# Editing a minibinder against a CdiI immunity protein domain

The target is a bacterial CdiI immunity protein domain-containing protein.

Target sequence: MLVSKESNSMDFDHDHYEKLYPELRQFFGGYFHQDWAYIYNWQGEPPSFQVVVRDFKTNNSQAIVAQVTQELEQFIADHLTLEDDWDLGEIVNHKLLSCIYAPGLGLTYRQWLTEILTILQD

Starting minibinder: SEEETEEERRRLALRRHIHVRSILGLVKAAIDNTDPATLNEEERELYEEMKRLVALAEKAVAEGKDKEAAAYAKEALYLFFRFMRLRHERLQ

Predicted complex (target, then binder):
Amino acid sequence: MLVSKESNSMDFDHDHYEKLYPELRQFFGGYFHQDWAYIYNWQGEPPSFQVVVRDFKTNNSQAIVAQVTQELEQFIADHLTLEDDWDLGEIVNHKLLSCIYAPGLGLTYRQWLTEILTILQD
Amino acid sequence: SEEETEEERRRLALRRHIHVRSILGLVKAAIDNTDPATLNEEERELYEEMKRLVALAEKAVAEGKDKEAAAYAKEALYLFFRFMRLRHERLQ
Repeated sequence: MLVSKESNSMDFDHDHYEKLYPELRQFFGGYFHQDWAYIYNWQGEPPSFQVVVRDFKTNNSQAIVAQVTQELEQFIADHLTLEDDWDLGEIVNHKLLSCIYAPGLGLTYRQWLTEILTILQD
Repeated sequence: SEEETEEERRRLALRRHIHVRSILGLVKAAIDNTDPATLNEEERELYEEMKRLVALAEKAVAEGKDKEAAAYAKEALYLFFRFMRLRHERLQ
């Protein structure tokens, strides 16, 4: 691995997050993209991210679900000392490819991530 | 192998492209769902700059200028968080 390319410094964090959380990034990018609320029929109720997470569990292998679960657990642990939830939200959207705005759901980003982990572990 | 490396490279490029478009969708939704009459001066400055960056990013996407598109989208997302935080704190 070459560390000499300063021209790619703005992409360094993406490479770091890609190496540490590759399946988590795939999960967020695939299930929480800009159209996530249009994929499901909500029958007049608000969109539910919990339904999306359960759909992921149903439609993917145990191995993939386990890997995403482990990476999310590690991500939360790795950012446990980050006190400002808005900074956590910036990381989640910039580096984990999510397009969820957690305060719009009435949640902090940490609450949102914790709820997802709970569902994945159930 | 060289085939596995090429596949991984293609996959990363696709994810970045999807992410750029998803960022733009998120920022555009915030713009479209905001009544401009409710903005104070600081919020309006961010709102207008977000609109400008989205337009630049979309043009760059259309022209296949992937690095430019990503740079404009990244900046738009930073302004999005500043904008949404200000509105959240003021209007709650």

Nothing here is measured: all structures and effects on binding are a model's predictions.

## 1. What does R21->D do?

R21, on the binder's first helix, only grazes the target's Q34. Reversing its charge is predicted to impair binding severely, and the starting design remains the incumbent. The candidate cannot be placed reliably on the target, which so faint a contact does not explain.

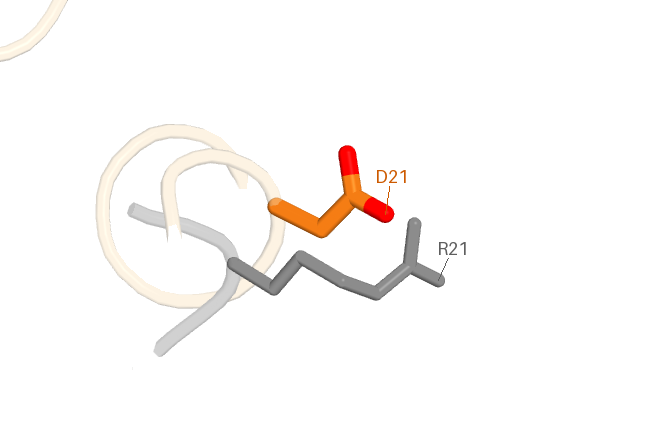
R21->D, with the old side chain gray and the new one orange; target residues, blue in other close-ups, are too distant to appear. Dashes in these pictures mark polar contacts in a single prediction; the description keeps to bonds found in a majority of the models.

## 2. How does L12->V fare?

The binder's L12, also on helix 1, rests against the target's E18. With the smaller valine, predicted binding is essentially unchanged, so the incumbent stays. V12 has no lasting target contact, suggesting that leucine's packing adds little.

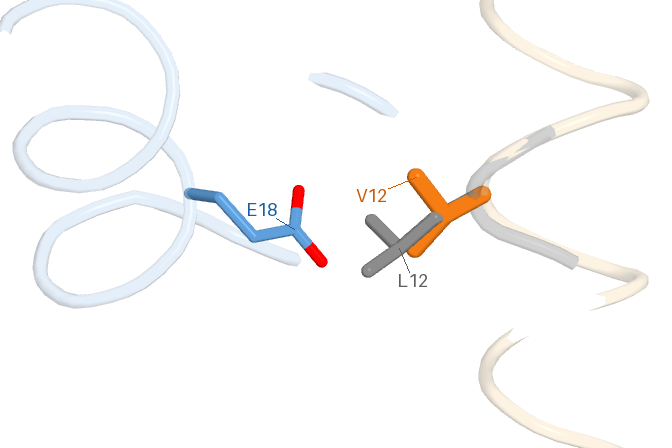
L12->V beside the target's E18.

## 3. What happens with K74->E?

On binder helix 3, K74 brushes the target's H94. Glutamate is predicted to improve binding, and this candidate becomes the incumbent.

E74 hydrogen-bonds to the target's H14, and the binder shifts: its Y78 meets the target's E90, while its H19 leaves the target's H94. A carboxylate can accept a hydrogen bond from histidine, which may explain the gain along with the new seating.

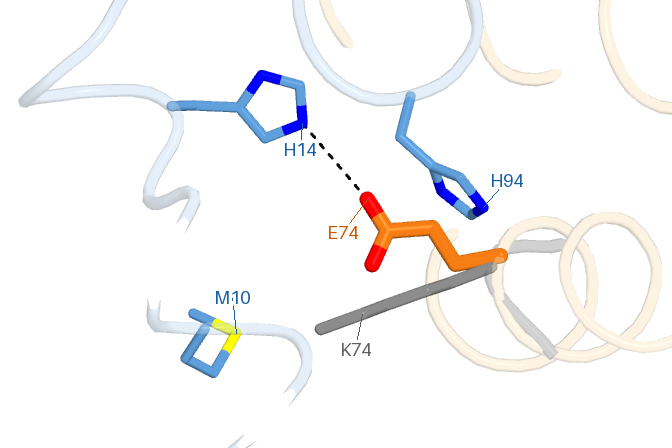
K74->E with the target's M10, H14 and H94.

## 4. What does L12->V do alongside E74?

The incumbent's L12 still lies against the target's E18. This time predicted affinity increases, and valine is carried forward.

V12 only skims that glutamate, but the binder's R16, H19 and S22 gain packing against the target's H14, H94 and Q34, respectively. In the shifted pose, a smaller side chain may let helix 1 settle closer. An edit's value can depend on its background.

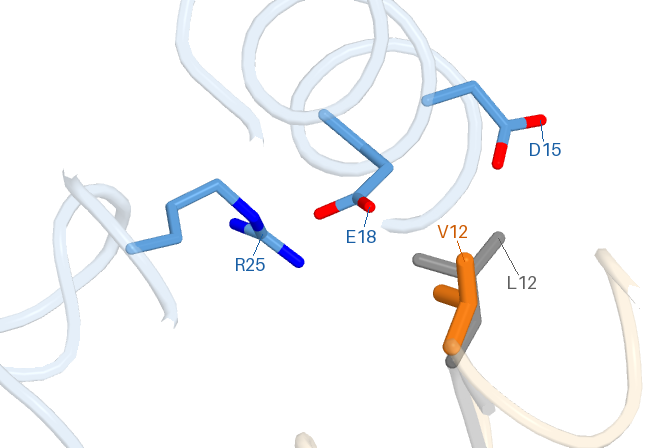
L12->V near the target's D15, E18 and R25.

## 5. How does L77->W affect the fit?

L77 on binder helix 3 sits against the target's N93 and H94. Tryptophan is predicted to weaken binding greatly.

W77 contacts the target's N93, C99 and I100 and hydrogen-bonds to the backbone of S98. However, the binder moves, and its R15 loses a salt bridge to the target's E18. The large ring probably makes room for itself at the expense of the wider interface.

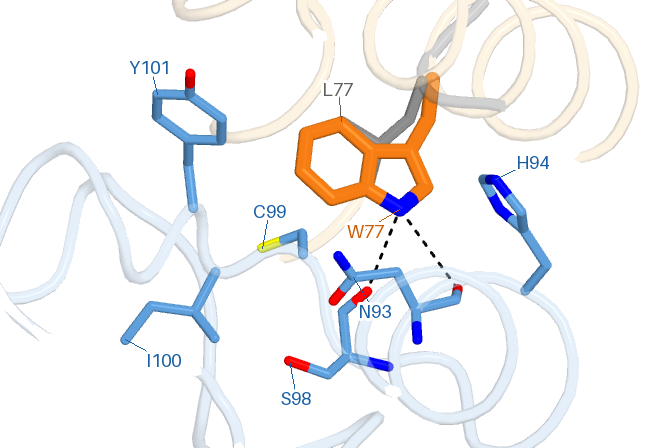
L77->W among the target's N93, H94, S98, C99 and I100, with the old binder overlaid on the new pose.

## 6. What comes of E4->L?

E4, in a loop near the binder's N-terminus, has no consistent partner on the target. Leucine is predicted to strengthen binding and joins the incumbent.

L4 lies against the target's D15 and K19. The binder's E8 and R11 gain salt bridges to the target's K19 and E18, respectively, and its R15 hydrogen-bonds to the target's P22 backbone, though binder H19 and S22 lose some packing. Charged side chains have carbon stems that leucine can cover, which may anchor this end of the binder.

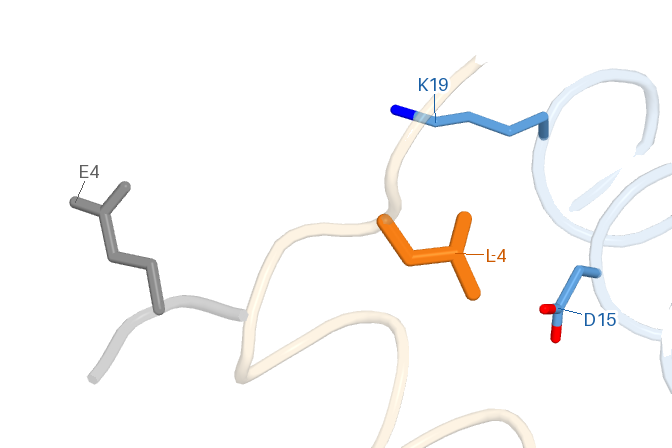
E4->L with the target's D15 and K19, the old binder overlaid on the new pose.

## 7. Does R15->K make a difference?

R15 on binder helix 1 has several target partners: a salt bridge with E18, hydrogen bonds to Q26 and the P22 backbone, and packing against Q26 and L97. The target's similarly charged R25 is nearby.

Predicted binding is about the same with lysine, and arginine stays. K15 lacks the Q26 hydrogen bond but keeps the rest, so a long, positive side chain seems sufficient.

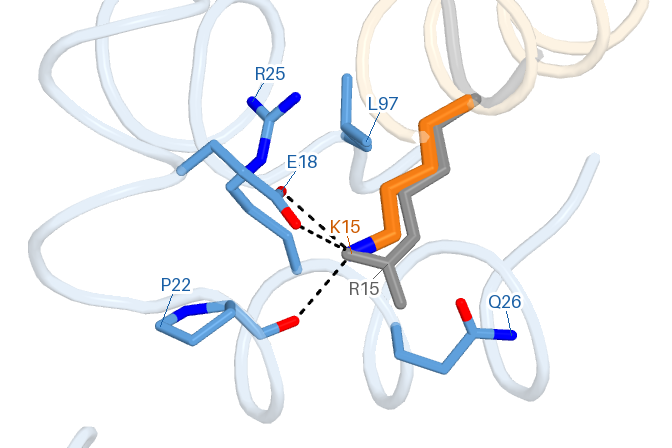
R15->K amid the target's E18, P22, R25, Q26 and L97.

## 8. What follows from H19->Q?

The binder's H19, on helix 1, hydrogen-bonds to the target backbone at N93 and L97 and leans on L97. With glutamine, predicted affinity decreases sharply.

Q19 bonds instead to the target's H14 and the backbone of H94. The pose changes, and the binder's L4 and E8 lose their partners. Glutamine's different geometry seems to pull the binder out of alignment.

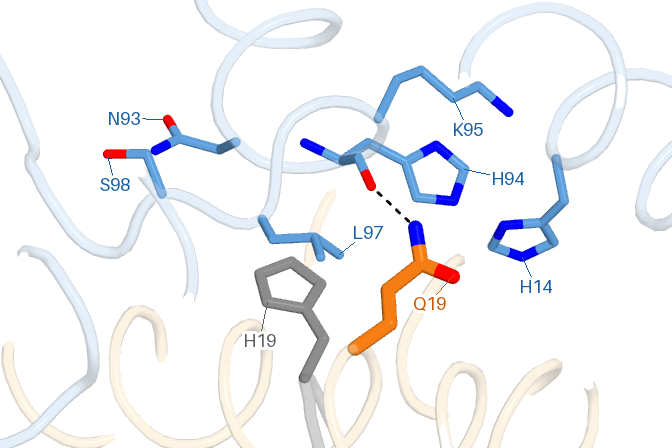
H19->Q with the target's H14, N93, H94 and L97.

## 9. Does R16->L matter?

R16 on binder helix 1 rests on the target's H14. Leucine leaves predicted binding effectively unchanged, and the incumbent stands. L16 touches the same histidine, suggesting that this contact needs no charge.

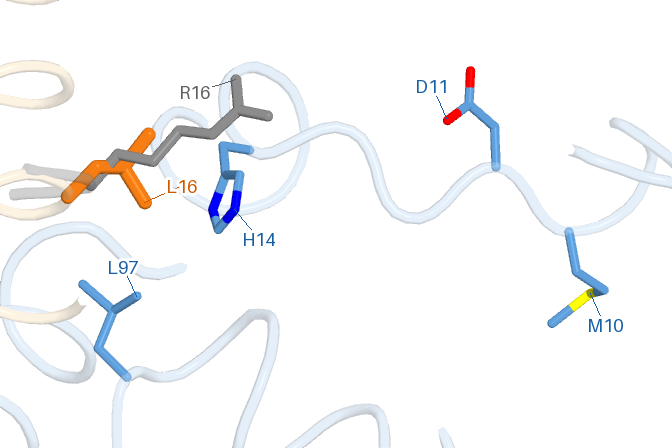
R16->L near the target's M10, H14 and L97.

## 10. How does R85->F turn out?

On binder helix 3, R85 forms a salt bridge with the target's D84 and lies against W86. Predicted binding is greatly reduced with phenylalanine, and no dependable pose emerges. A neutral ring cannot pair with aspartate, a plausible cause.

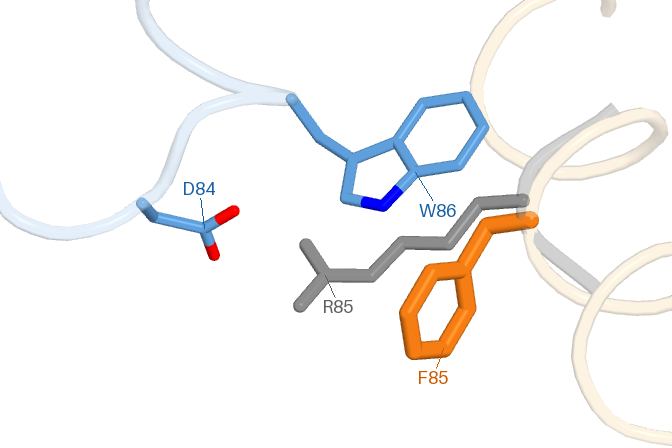
R85->F by the target's D84 and W86, with the candidate overlaid on the earlier pose.

## 11. What about L4->R?

The binder's loop residue L4 covers the target's D15 and K19. Arginine is predicted to weaken binding. R4 finds no stable partner, and the binder's E8 loses its salt bridge to the target's K19. Neither charged residue tried at position 4 engages the target, pointing to a role for nonpolar packing.

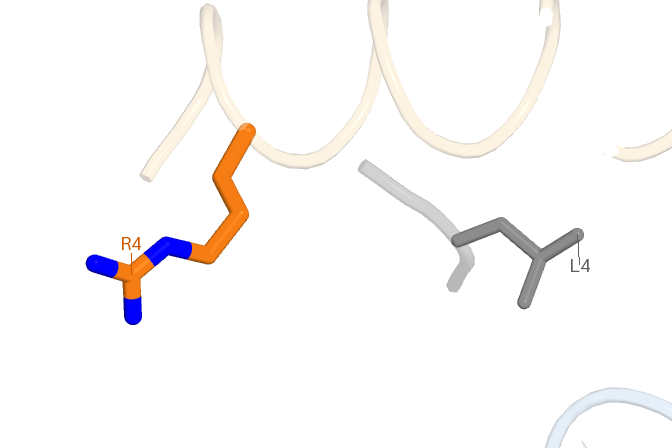
L4->R, with the old binder overlaid on the new pose and no target residue near enough to draw.

## 12. What does H88->T change?

H88, late in binder helix 3, contacts the target's W86. Threonine is predicted to impair binding heavily. T88 still touches W86, but the binder's R15 and H19 lose hydrogen bonds to the target backbone. A short, branched side chain may be a poor substitute for a flat ring against tryptophan.

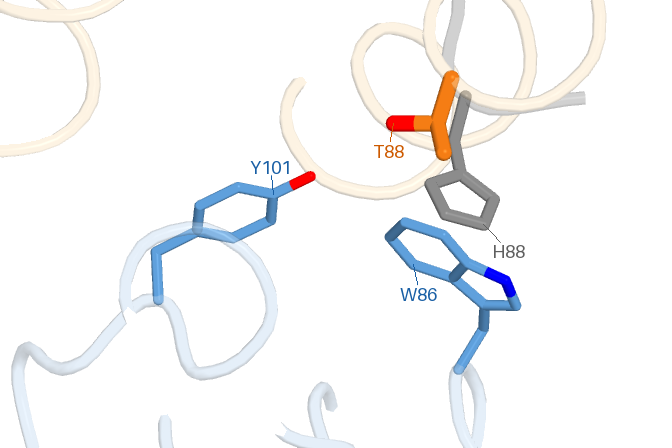
H88->T beside the target's W86 and Y101.

## 13. Where does E8->I lead?

E8 on binder helix 1 pairs with the target's positively charged K19. With isoleucine, predicted affinity decreases steeply. I8 nestles against the target's E18 and K19, but the salt bridge is gone and the binder's L4 disengages. The charge pair and the loop packing appear to support each other.

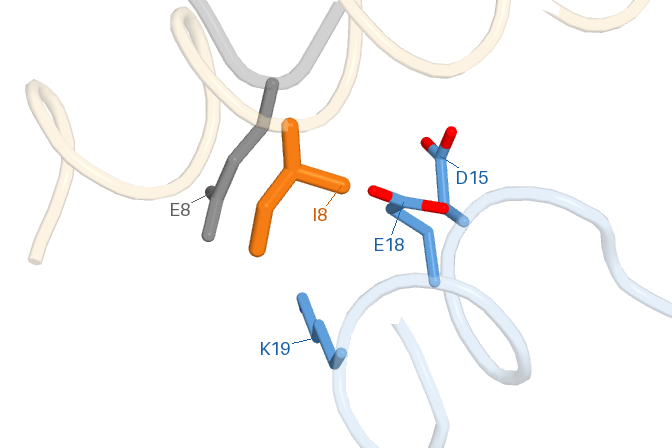
E8->I with the target's D15, E18 and K19.

## 14. How does L77->F compare?

The incumbent's L77 touches N93 and H94 on a target helix. Predicted binding is much reduced with phenylalanine. F77 keeps both partners, but the binder's F80 comes off the target's Y101, and its S22 off the target's C99. As with tryptophan, an aromatic ring is probably too bulky here.

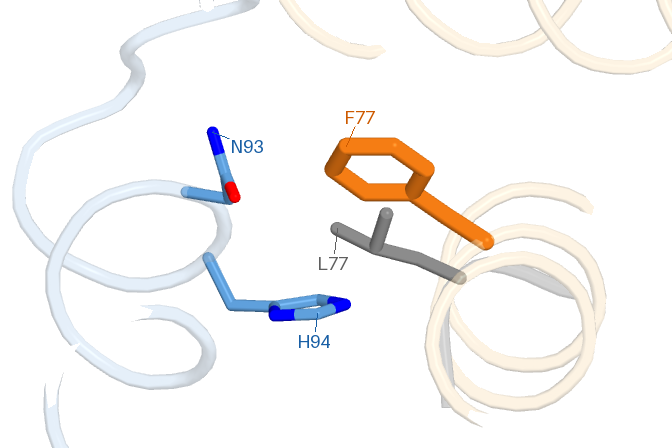
L77->F against the target's N93 and H94.

## 15. What is the effect of H19->L?

The binder's H19 hydrogen-bonds to the target's main chain at N93 and L97. Leucine is predicted to weaken binding drastically, and the model settles on no convincing placement. Leucine cannot make those bonds and glutamine makes different ones, so both polarity and shape probably count.

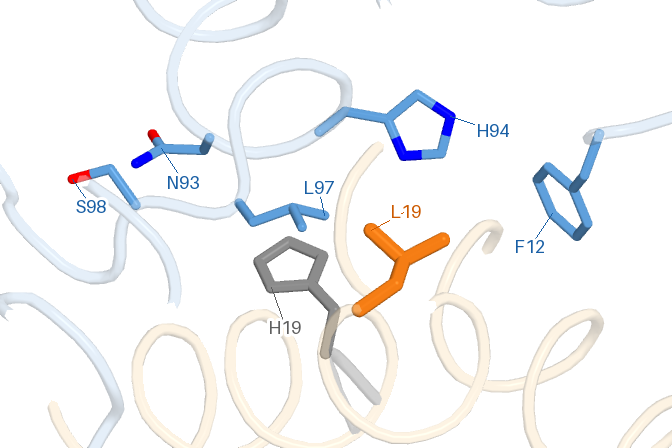
H19->L near the target's N93, H94, L97 and S98.

## 16. How does E8->R play out?

This edit reverses the charge of the binder's E8, the salt-bridge partner of the target's K19. Predicted affinity decreases. R8 pairs with the target's E18, while the binder's R11 loses that partner and its L4 loses its packing. The new bridge seems merely to displace an existing one.

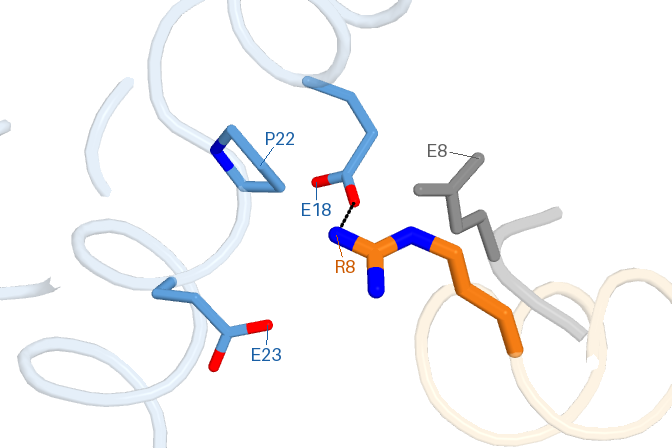
E8->R near the target's E18, P22 and E23, with the old binder overlaid on the new pose.

## 17. What results from F80->L?

F80 on binder helix 3 meets the ring of the target's Y101. Leucine is predicted to impair binding severely. The candidate has no trustworthy pose, perhaps because a smaller, nonaromatic side chain cannot replace the contact between rings.

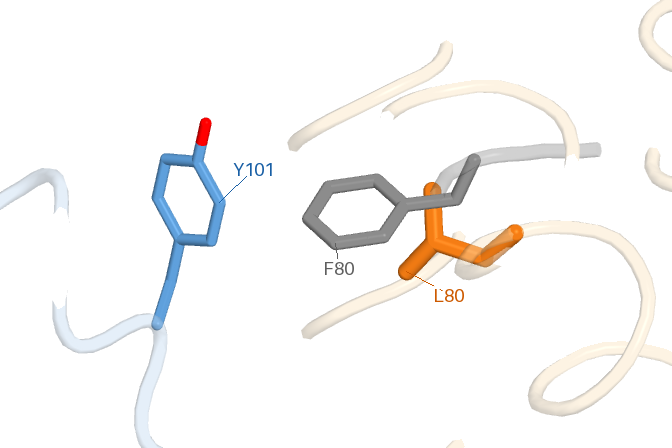
F80->L beside the target's Y101.

## 18. And what about F80->W?

Here the binder's F80, which lies against the target's Y101, gets a larger ring. Predicted binding is greatly reduced. W80 still meets Y101, and the binder's F81 gains a contact with the target's W86, so the contacts leave this loss unexplained.

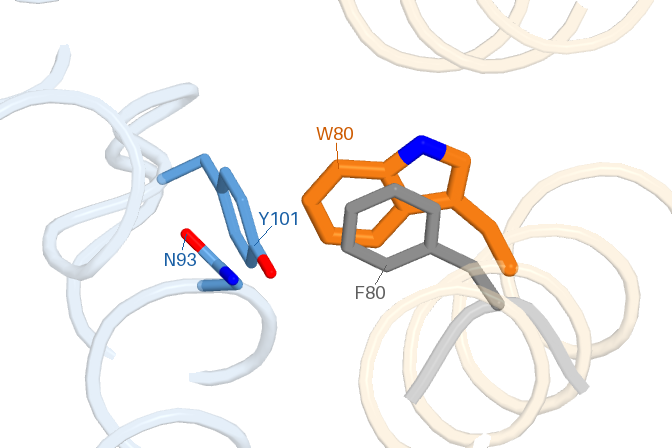
F80->W with the target's N93 and Y101.

## 19. What does H88->L do?

The binder's H88 rests on the target's W86. With leucine, predicted affinity decreases sharply. L88 touches the target's W86 and P103, but the binder's H19 loses its bond to the target's L97 backbone. As with threonine, contact alone apparently cannot stand in for histidine's flat, polar ring.

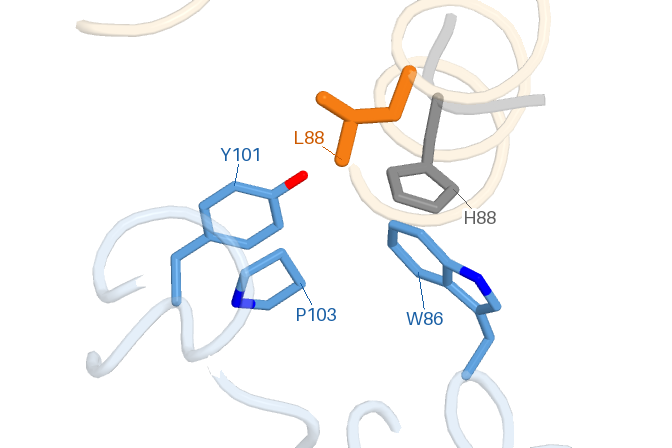
H88->L among the target's W86, Y101 and P103.

## What this target wants from a binder

The best design of the series carries K74->E, L12->V and E4->L. It is predicted to bind far better than the start, with a confidently modelled interface.

Final sequence: SEELTEEERRRVALRRHIHVRSILGLVKAAIDNTDPATLNEEERELYEEMKRLVALAEKAVAEGKDKEAAAYAEEALYLFFRFMRLRHERLQ

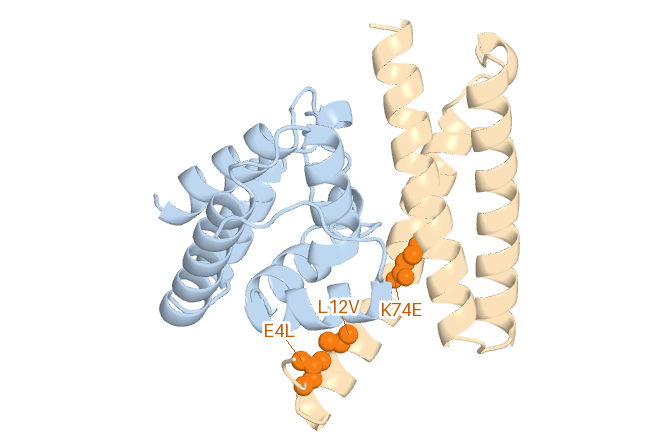
The final complex, with the target pale blue, the binder pale orange and the side chains from E4->L, L12->V and K74->E as orange spheres.

On binder helix 3, the predictions favor closely matched shapes: leucine at 77 against the target's N93 and H94, phenylalanine at 80 against its Y101, and histidine at 88 against its W86. They also favor glutamate at 74 for the target's H14 and arginine at 85 for its D84. The binder's Y78, F81 and M84 add packing but are untested.

Along the binder's N-terminal loop and helix 1, the predictions favor leucine at 4 and glutamate at 8 around the target's K19, valine at 12 once E74 is present, and histidine at 19 to bond with the target backbone. Binder position 15 accepts arginine or lysine, and 16 arginine or leucine.

The predictions argue against aspartate at binder position 21, aromatic bulk at 77, resizing 80, and trading the polar side chains at 8, 19, 85 or 88 for hydrophobic ones.